# Mutating an antibody Fv against an HTH cro/C1-type domain protein

The target, an HTH cro/C1-type domain-containing protein, had this sequence: MSSQVRWSDLRDEYVEQAGGEAAFRSEKEQVLAELIGSRLAEIRRQRGLTQQQVADRMGVTKGRISQIERGKISGQDVVARFAVALGGQLHQAIYFDDGNIAAIA

The starting binder was an antibody Fv, made of heavy chain (HC) and light chain (LC) variable domains: VH: EVQLQQSGPELVKPGASVKISCKASGYTFTDYSINWVKQSPEKSLEWIGEMDPELLIITYNQNFKAKATLTVDQSSSTAYMQLKSLTSEDSAVYYCARLNDNLDVDDEYVMDVWGTGTTVTVSS VL: DIQMTQSPASLSASVGATVTITCRTSENIEDHLAWYQQRQGKSPQLLVYAASYLGDGVPSRFSGSGSGTQYSLKINSLQSEDVARYYCQHLYKDPWTFGGGTQLEIK

Co-folded model of the target and the binder:
Amino acid sequence: MSSQVRWSDLRDEYVEQAGGEAAFRSEKEQVLAELIGSRLAEIRRQRGLTQQQVADRMGVTKGRISQIERGKISGQDVVARFAVALGGQLHQAIYFDDGNIAAIA
Amino acid sequence: EVQLQQSGPELVKPGASVKISCKASGYTFTDYSINWVKQSPEKSLEWIGEMDPELLIITYNQNFKAKATLTVDQSSSTAYMQLKSLTSEDSAVYYCARLNDNLDVDDEYVMDVWGTGTTVTVSS
Amino acid sequence: DIQMTQSPASLSASVGATVTITCRTSENIEDHLAWYQQRQGKSPQLLVYAASYLGDGVPSRFSGSGSGTQYSLKINSLQSEDVARYYCQHLYKDPWTFGGGTQLEIK
Repeated sequence: MSSQVRWSDLRDEYVEQAGGEAAFRSEKEQVLAELIGSRLAEIRRQRGLTQQQVADRMGVTKGRISQIERGKISGQDVVARFAVALGGQLHQAIYFDDGNIAAIA
Repeated sequence: EVQLQQSGPELVKPGASVKISCKASGYTFTDYSINWVKQSPEKSLEWIGEMDPELLIITYNQNFKAKATLTVDQSSSTAYMQLKSLTSEDSAVYYCARLNDNLDVDDEYVMDVWGTGTTVTVSS
Repeated sequence: DIQMTQSPASLSASVGATVTITCRTSENIEDHLAWYQQRQGKSPQLLVYAASYLGDGVPSRFSGSGSGTQYSLKINSLQSEDVARYYCQHLYKDPWTFGGGTQLEIK
């Protein structure tokens, strides 16, 4: 049973149609997660914070922080919570061809 | 006491599959990943992959991606590894190991507790 | 993949001696190195993590050292129960790889 929020009405079709495609997309998603995790670790170190300090702020174990930083990321809410623990905010924006940028949050 | 109890030895025929269990006790199962390691006379120790038992996220060594499938049963605190399409080269002792990244040293982790080992023998 | 070269492949020493096992890596692993002991017929057991920190319950006659691409495990006051095979492992980047092992015997 999954606790993640997904496109539920397309999930079964996506998994079925993309046997090989799901494998390719899953690998790309994992690579991206590893890059995000690595970047979070970089930012944490630049801010002079230990894994334990971030763990305390997020209410998780140090081991969970270590796993997040190695790319074990369950969703964007985890990245947003990590950003808050670093003393920041995760912002989302849309970039348009005409040079306009619209912040979402 | 932290323990990882593995299932007993397996004697199997080429082409068959085997599923090895690793039952954890003495700690919160979902707080630590479980890793699998192959020990053979020819290649010594080889890391197979890592399972995050809370998120069910798996990382495989590329060399084992077509051979091994990692799963868990959170309710019984048990990790599993299935090996398929067995050949004599798969004959080895297989270990599960807990990754401890709750150490006092920042950015560090290590396989601190190893399972009892499961000998798989693929008969010719 | 990061290559892990252990030396010597085997060694024999008397009770009470000091021995050193080395592990060379093909690239800087930034002290993300562990040492394990495996007695005959047993599972590996952690000795050292992060190049130099002793695992819980490990006797102080064991010590780890090194940095960069060269690391060592030192056993002071060798005892008969130290007969085992010793492995280094890096945990720096995927895939995590092991050294080929060093068999230690008592003469």

Numbering is sequential along each chain shown, and residues without an HC or LC label belong to the target. All structures and binding effects here were computed, not measured.

The site was largely helical and rich in positive charge. In CDR-H2, HC E50 formed salt bridges with R70 and K72, while HC D52 and HC E54 paired with R64. In CDR-H3, HC D101 and HC N102 lay along the stretch from K62 to S66, HC D106 paired with R44, and HC D107 with both R44 and R45.

## HC D52G and HC L103M

The first candidate combined HC D52G in CDR-H2 with HC L103M in CDR-H3, and it underperformed the starting design in silico. Glycine gave up the salt bridge to R64 and offered nothing in its place. HC M103 gained a backbone hydrogen bond to K62, and HC D101 a salt bridge to R70. Emptying HC position 52 may have outweighed those gains, though neither mutation was tried alone.

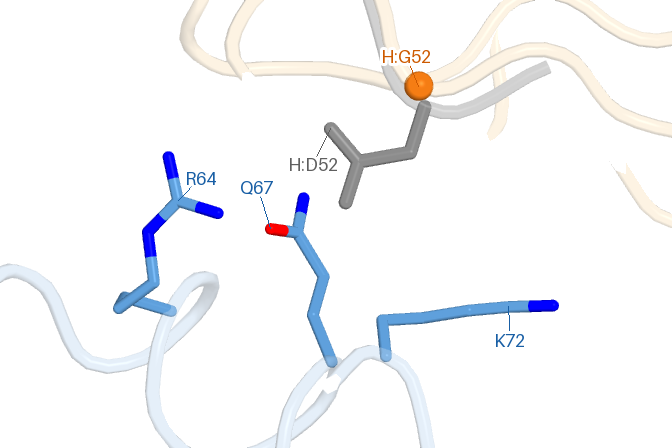
HC D52G is shown near R64, Q67 and K72, with the old side chain in gray, the new residue in orange and the target in blue. Here and below, any dashes link polar atoms that lie close in one sampled model; a bond that most other predictions lack is treated as absent in the text.

## HC L55P

With HC L55P in CDR-H2, predicted affinity was far lower than for the starting design. The leucine had rested against R64 and S74, whereas the proline variant could not be placed reliably on the target. Proline restricts the backbone, which the loop may have tolerated poorly in this sequence context.

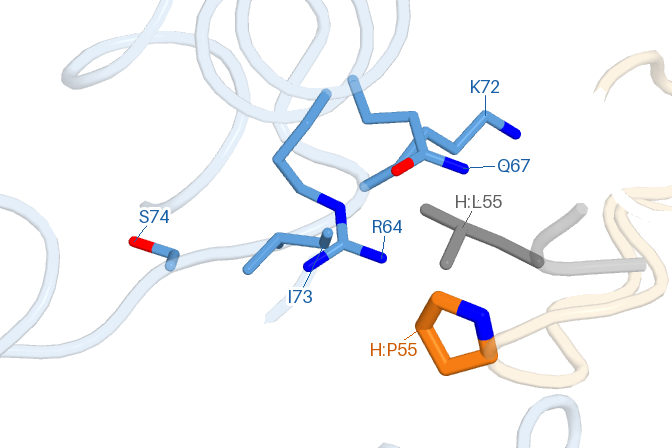
HC L55P is shown with R64, Q67, K72, I73 and S74.

## HC N102F

HC N102F, in CDR-H3, was predicted to stabilize the complex and became the running best. Asparagine had hydrogen-bonded to the backbone of G63; phenylalanine instead lay against T61 and G63. Glycine leaves the backbone exposed, which plausibly suited a flat ring.

Elsewhere, HC D31 and HC D101 picked up Q67, and HC L55 reached K72. HC D107 lost a hydrogen bond to Q51, and LC W96 eased away from R70.

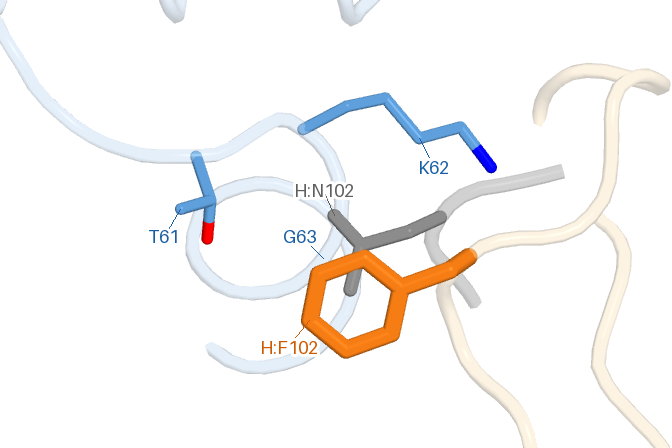
HC N102F appears beside T61, K62 and G63.

## HC F102M

Replacing the new ring through HC F102M was computed to be unfavorable, so phenylalanine stayed. Methionine still touched T61 and G63, and LC W96 returned to R70, but the recently gained contacts with Q67 and K72 disappeared. A rigid ring may have seated the surrounding loops better than a flexible chain did.

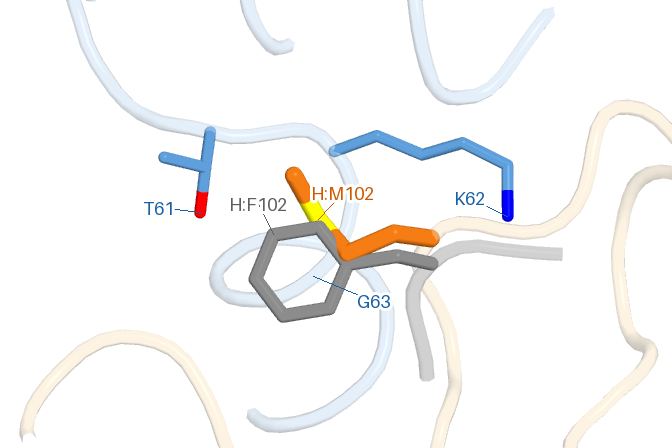
HC F102M appears beside T61, K62 and G63.

## HC I57W and HC D106N

Together, HC I57W in CDR-H2 and HC D106N in CDR-H3 were predicted to be very harmful. HC I57 had leaned on K72, while HC D106 had paired with R44 and contacted T50 and Q51. No dependable binding arrangement emerged. Crowding by tryptophan was one possible cause, but this candidate could not separate it from the change in CDR-H3.

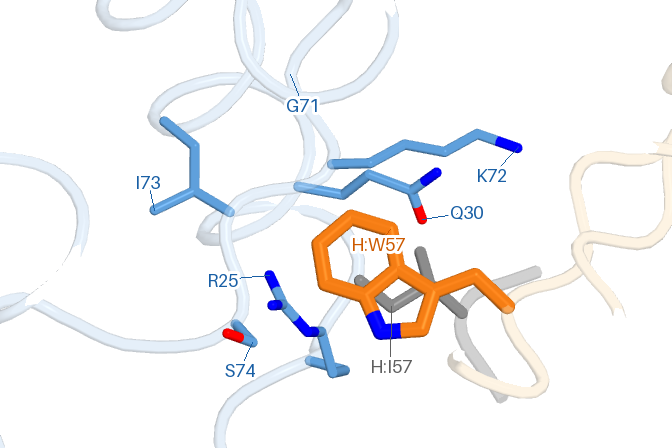
HC I57W is drawn with target residues including Q30, K72 and I73.

## HC Y109M

HC Y109M in CDR-H3 lowered predicted affinity. Methionine lay against R70, as tyrosine had, and HC D107 and LC W96 recovered their earlier contacts. However, the Q67 and K72 contacts that arrived with HC F102 were lost, suggesting that the tyrosine ring also helped position the binder.

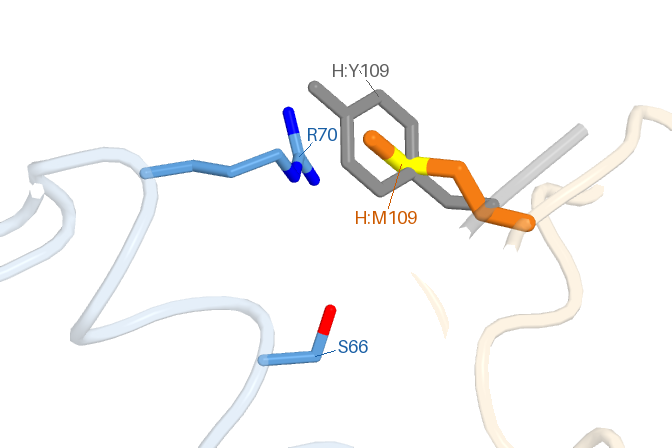
HC Y109M is shown next to S66 and R70.

## HC D31E and HC T59E

A candidate carrying HC D31E in CDR-H1 and HC T59E in CDR-H2 badly underperformed the running best in silico. HC D31 had made a backbone hydrogen bond to Q67, and HC T59 a hydrogen bond to K72. The variant's placement was too uncertain to show which mutation mattered. Adding negative charge against a basic site was evidently no guarantee of a better prediction.

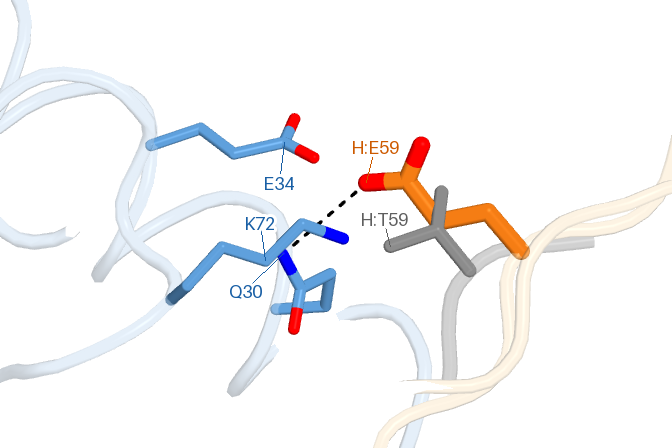
HC T59E is shown with Q30, E34 and K72.

## HC D101R and HC Y109L

The CDR-H3 pair HC D101R and HC Y109L was predicted to destabilize the complex severely. In the running best, HC D101 had hydrogen-bonded to K62 and S66, nestled against G63 and Q67, and formed a salt bridge with R70. Arginine held no lasting contact, perhaps because it was long and carried the same charge as R70.

The binder shifted, with HC L109 touching Q67 instead of R70. HC I57 and HC T59 let go of K72, and HC F102 left G63.

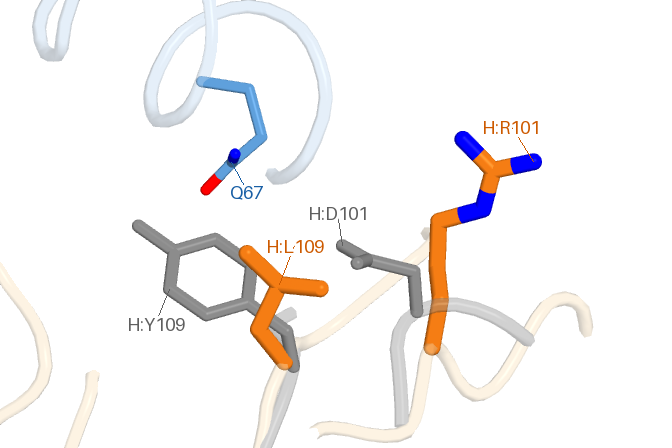
HC D101R and HC Y109L are shown near Q67, with the old binder overlaid on the new pose.

## HC D107L

Predicted affinity fell sharply with HC D107L in CDR-H3, and the running best remained the HC N102F design. Aspartate had bridged R44 and R45 and made a backbone hydrogen bond to Q51, despite sitting near the like-charged E69. Leucine yielded no trustworthy bound structure. Pairing with the arginines probably mattered more than any repulsion from E69.

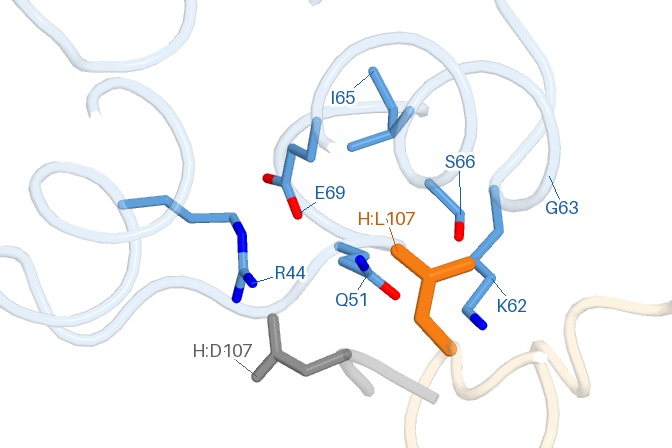
HC D107L is overlaid on the earlier design's pose, near residues including R44, Q51 and E69.

## HC D106Q

Next door, HC D106Q was predicted to be harmless but offered no clear gain, and it was not kept. Glutamine lost the R44 salt bridge while still touching T50 and hydrogen-bonding to Q51. CDR-H2 added packing against K72, I73 and Q30, although HC L55 left K72. The charge at HC position 106 therefore looked dispensable, at least with this polar replacement.

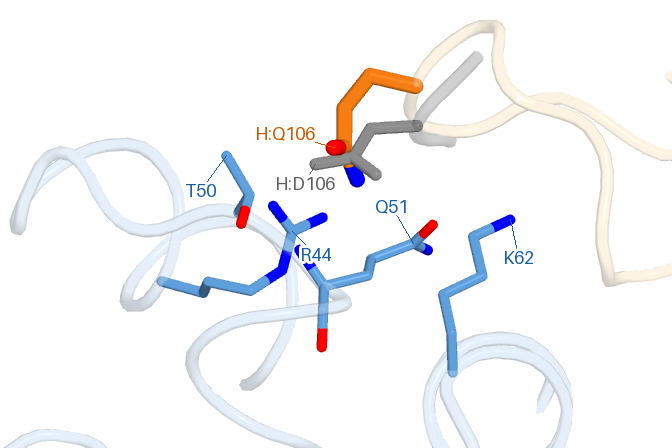
HC D106Q is drawn with R44, T50, Q51 and K62.

## LC W96L

LC W96L, in CDR-L3, was computed to be unfavorable. Tryptophan had only grazed R70 in the running best, and leucine made no persistent contact. So small a change in contacts did not explain the result.

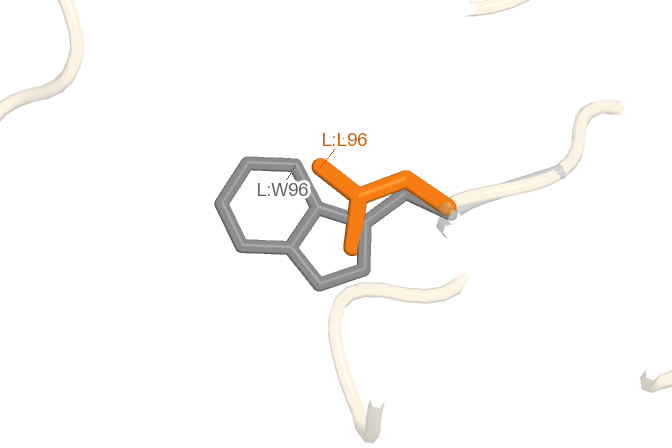
LC W96L is shown with the old binder overlaid on the new pose and no target residue close enough to draw.

## HC D52L and HC L99M

The combination of HC D52L in CDR-H2 and HC L99M in CDR-H3 outperformed the running best in silico, and both mutations were carried forward. HC L52 traded the R64 salt bridge for packing against Q67 and K72, while HC position 99 only brushed R70 before and after. HC T59 gained contact with Q30 and LC D94 with E34, as HC L55 lost K72.

Leucine can sit against the nonpolar stems of glutamine and lysine, which glycine could not have done. That made HC D52L a plausible contributor, but no variant isolated it.

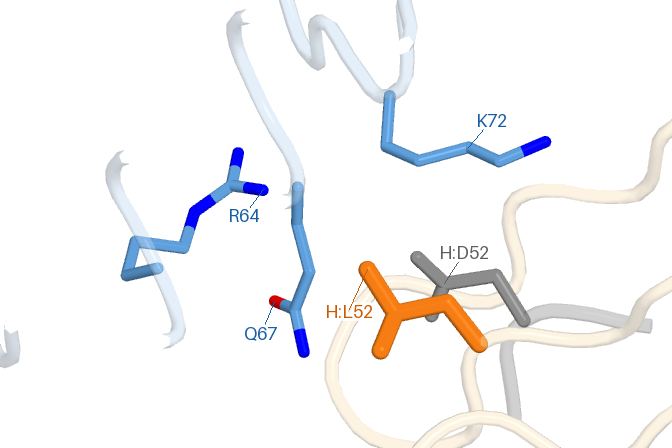
HC D52L appears among R64, Q67 and K72.

## HC E108K

Reversing a CDR-H3 charge with HC E108K left predicted affinity about the same, and the mutation was not retained. Glutamate had skimmed K62 and S66, and lysine skimmed only S66. HC D101 lost its backbone hydrogen bond to K62 at little apparent cost. HC position 108 seemed too peripheral for its charge to matter much.

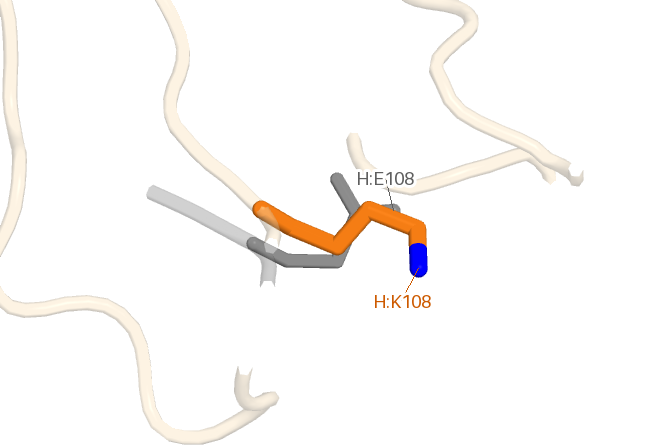
HC E108K is shown with no target residue near enough to draw.

## HC E50H and HC D106L

HC E50H in CDR-H2 plus HC D106L in CDR-H3 was computed to be highly unfavorable. The original acids had paired with R70 and K72, and with R44, respectively, and the variant had no credible docked arrangement. Since glutamine had been tolerated at HC position 106, losing HC E50 was a reasonable suspect, although leucine also lacked glutamine's polar group.

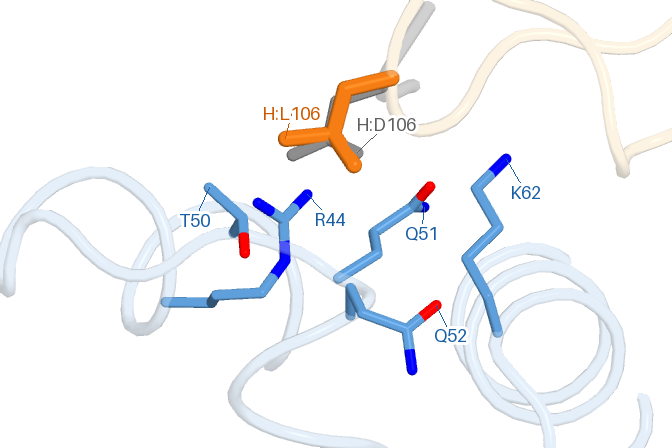
HC D106L is overlaid on the earlier design's pose, near R44, T50, Q51, Q52 and K62.

## HC D101T

On its own, HC D101T in CDR-H3 was predicted to be severely harmful. Aspartate had engaged K62, G63, S66, Q67 and R70, and with threonine the binder's position became uncertain. As the arginine candidate had suggested, this spot appeared to favor a short, negatively charged side chain.

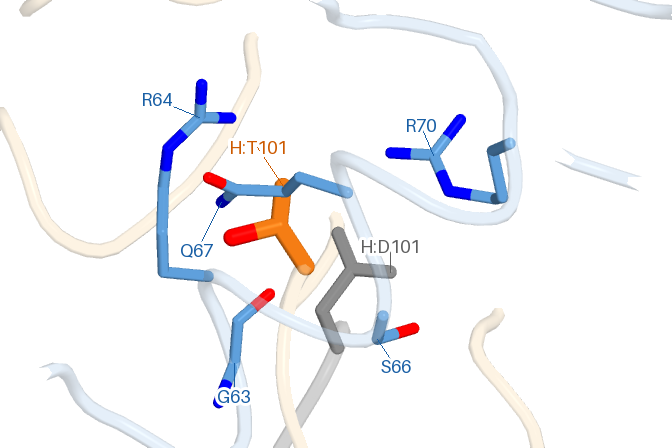
HC D101T is overlaid on the earlier design's pose, with G63, R64, S66, Q67 and R70.

## HC L55P

HC L55P was tried again, now alongside HC N102F, HC D52L and HC L99M. This time it was predicted to be helpful and was kept. The leucine had come to make only glancing contact with R64 and S74, whereas proline settled against both. LC D94 lost its packing against E34.

The same mutation had been strongly unfavorable in the starting model. Nearby HC D52L may have altered the loop enough to accommodate proline, though the other retained mutations could also have contributed.

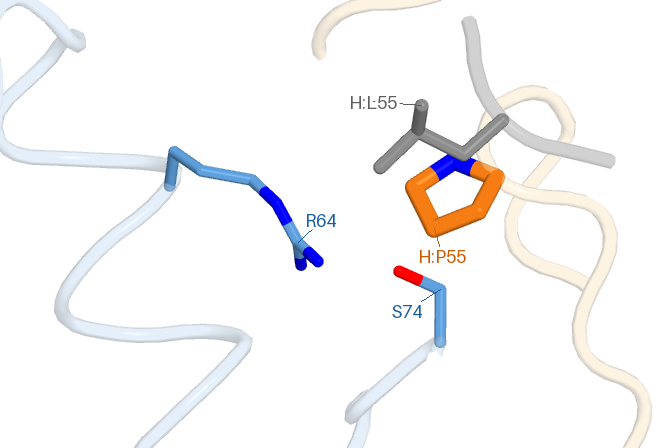
HC L55P is shown beside R64 and S74.

## HC D52L, HC L55P, HC L99M and HC N102F together

The best design overall carried these four mutations. It far outperformed the starting design in silico, and its interface was predicted with confidence.

Its sequence was: VH: EVQLQQSGPELVKPGASVKISCKASGYTFTDYSINWVKQSPEKSLEWIGEMLPEPLIITYNQNFKAKATLTVDQSSSTAYMQLKSLTSEDSAVYYCARMNDFLDVDDEYVMDVWGTGTTVTVSS VL: DIQMTQSPASLSASVGATVTITCRTSENIEDHLAWYQQRQGKSPQLLVYAASYLGDGVPSRFSGSGSGTQYSLKINSLQSEDVARYYCQHLYKDPWTFGGGTQLEIK

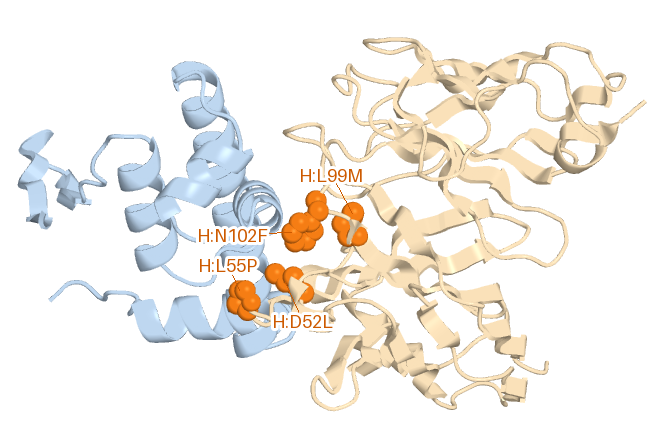
The whole final complex is shown with the target in pale blue, the binder in pale orange and the mutated side chains as orange spheres.

## What this target wanted from a binder

The predictions favored acids at specific places: HC D101 against S66 and R70, HC D107 against R44 and R45, and probably HC E50 against R70 and K72. Charge mattered less at HC position 106, which accepted glutamine, and HC position 108, which accepted lysine.

Around those acids, the models preferred aromatic rings, with HC F102 over T61 and G63, HC Y109 against R70, and LC W96 retained despite its slight contact. In CDR-H2 they favored HC L52 against Q67 and K72, introduced together with HC M99, and then HC P55 against R64 and S74, with HC I57 and HC T59 still holding K72.

The predictions argued against removing the central acids or swapping those rings for methionine or leucine. Less certainly, because the mutations came in pairs, they disfavored HC G52, HC W57 and HC E59. Proline at HC position 55 was favored only once the other retained mutations were in place.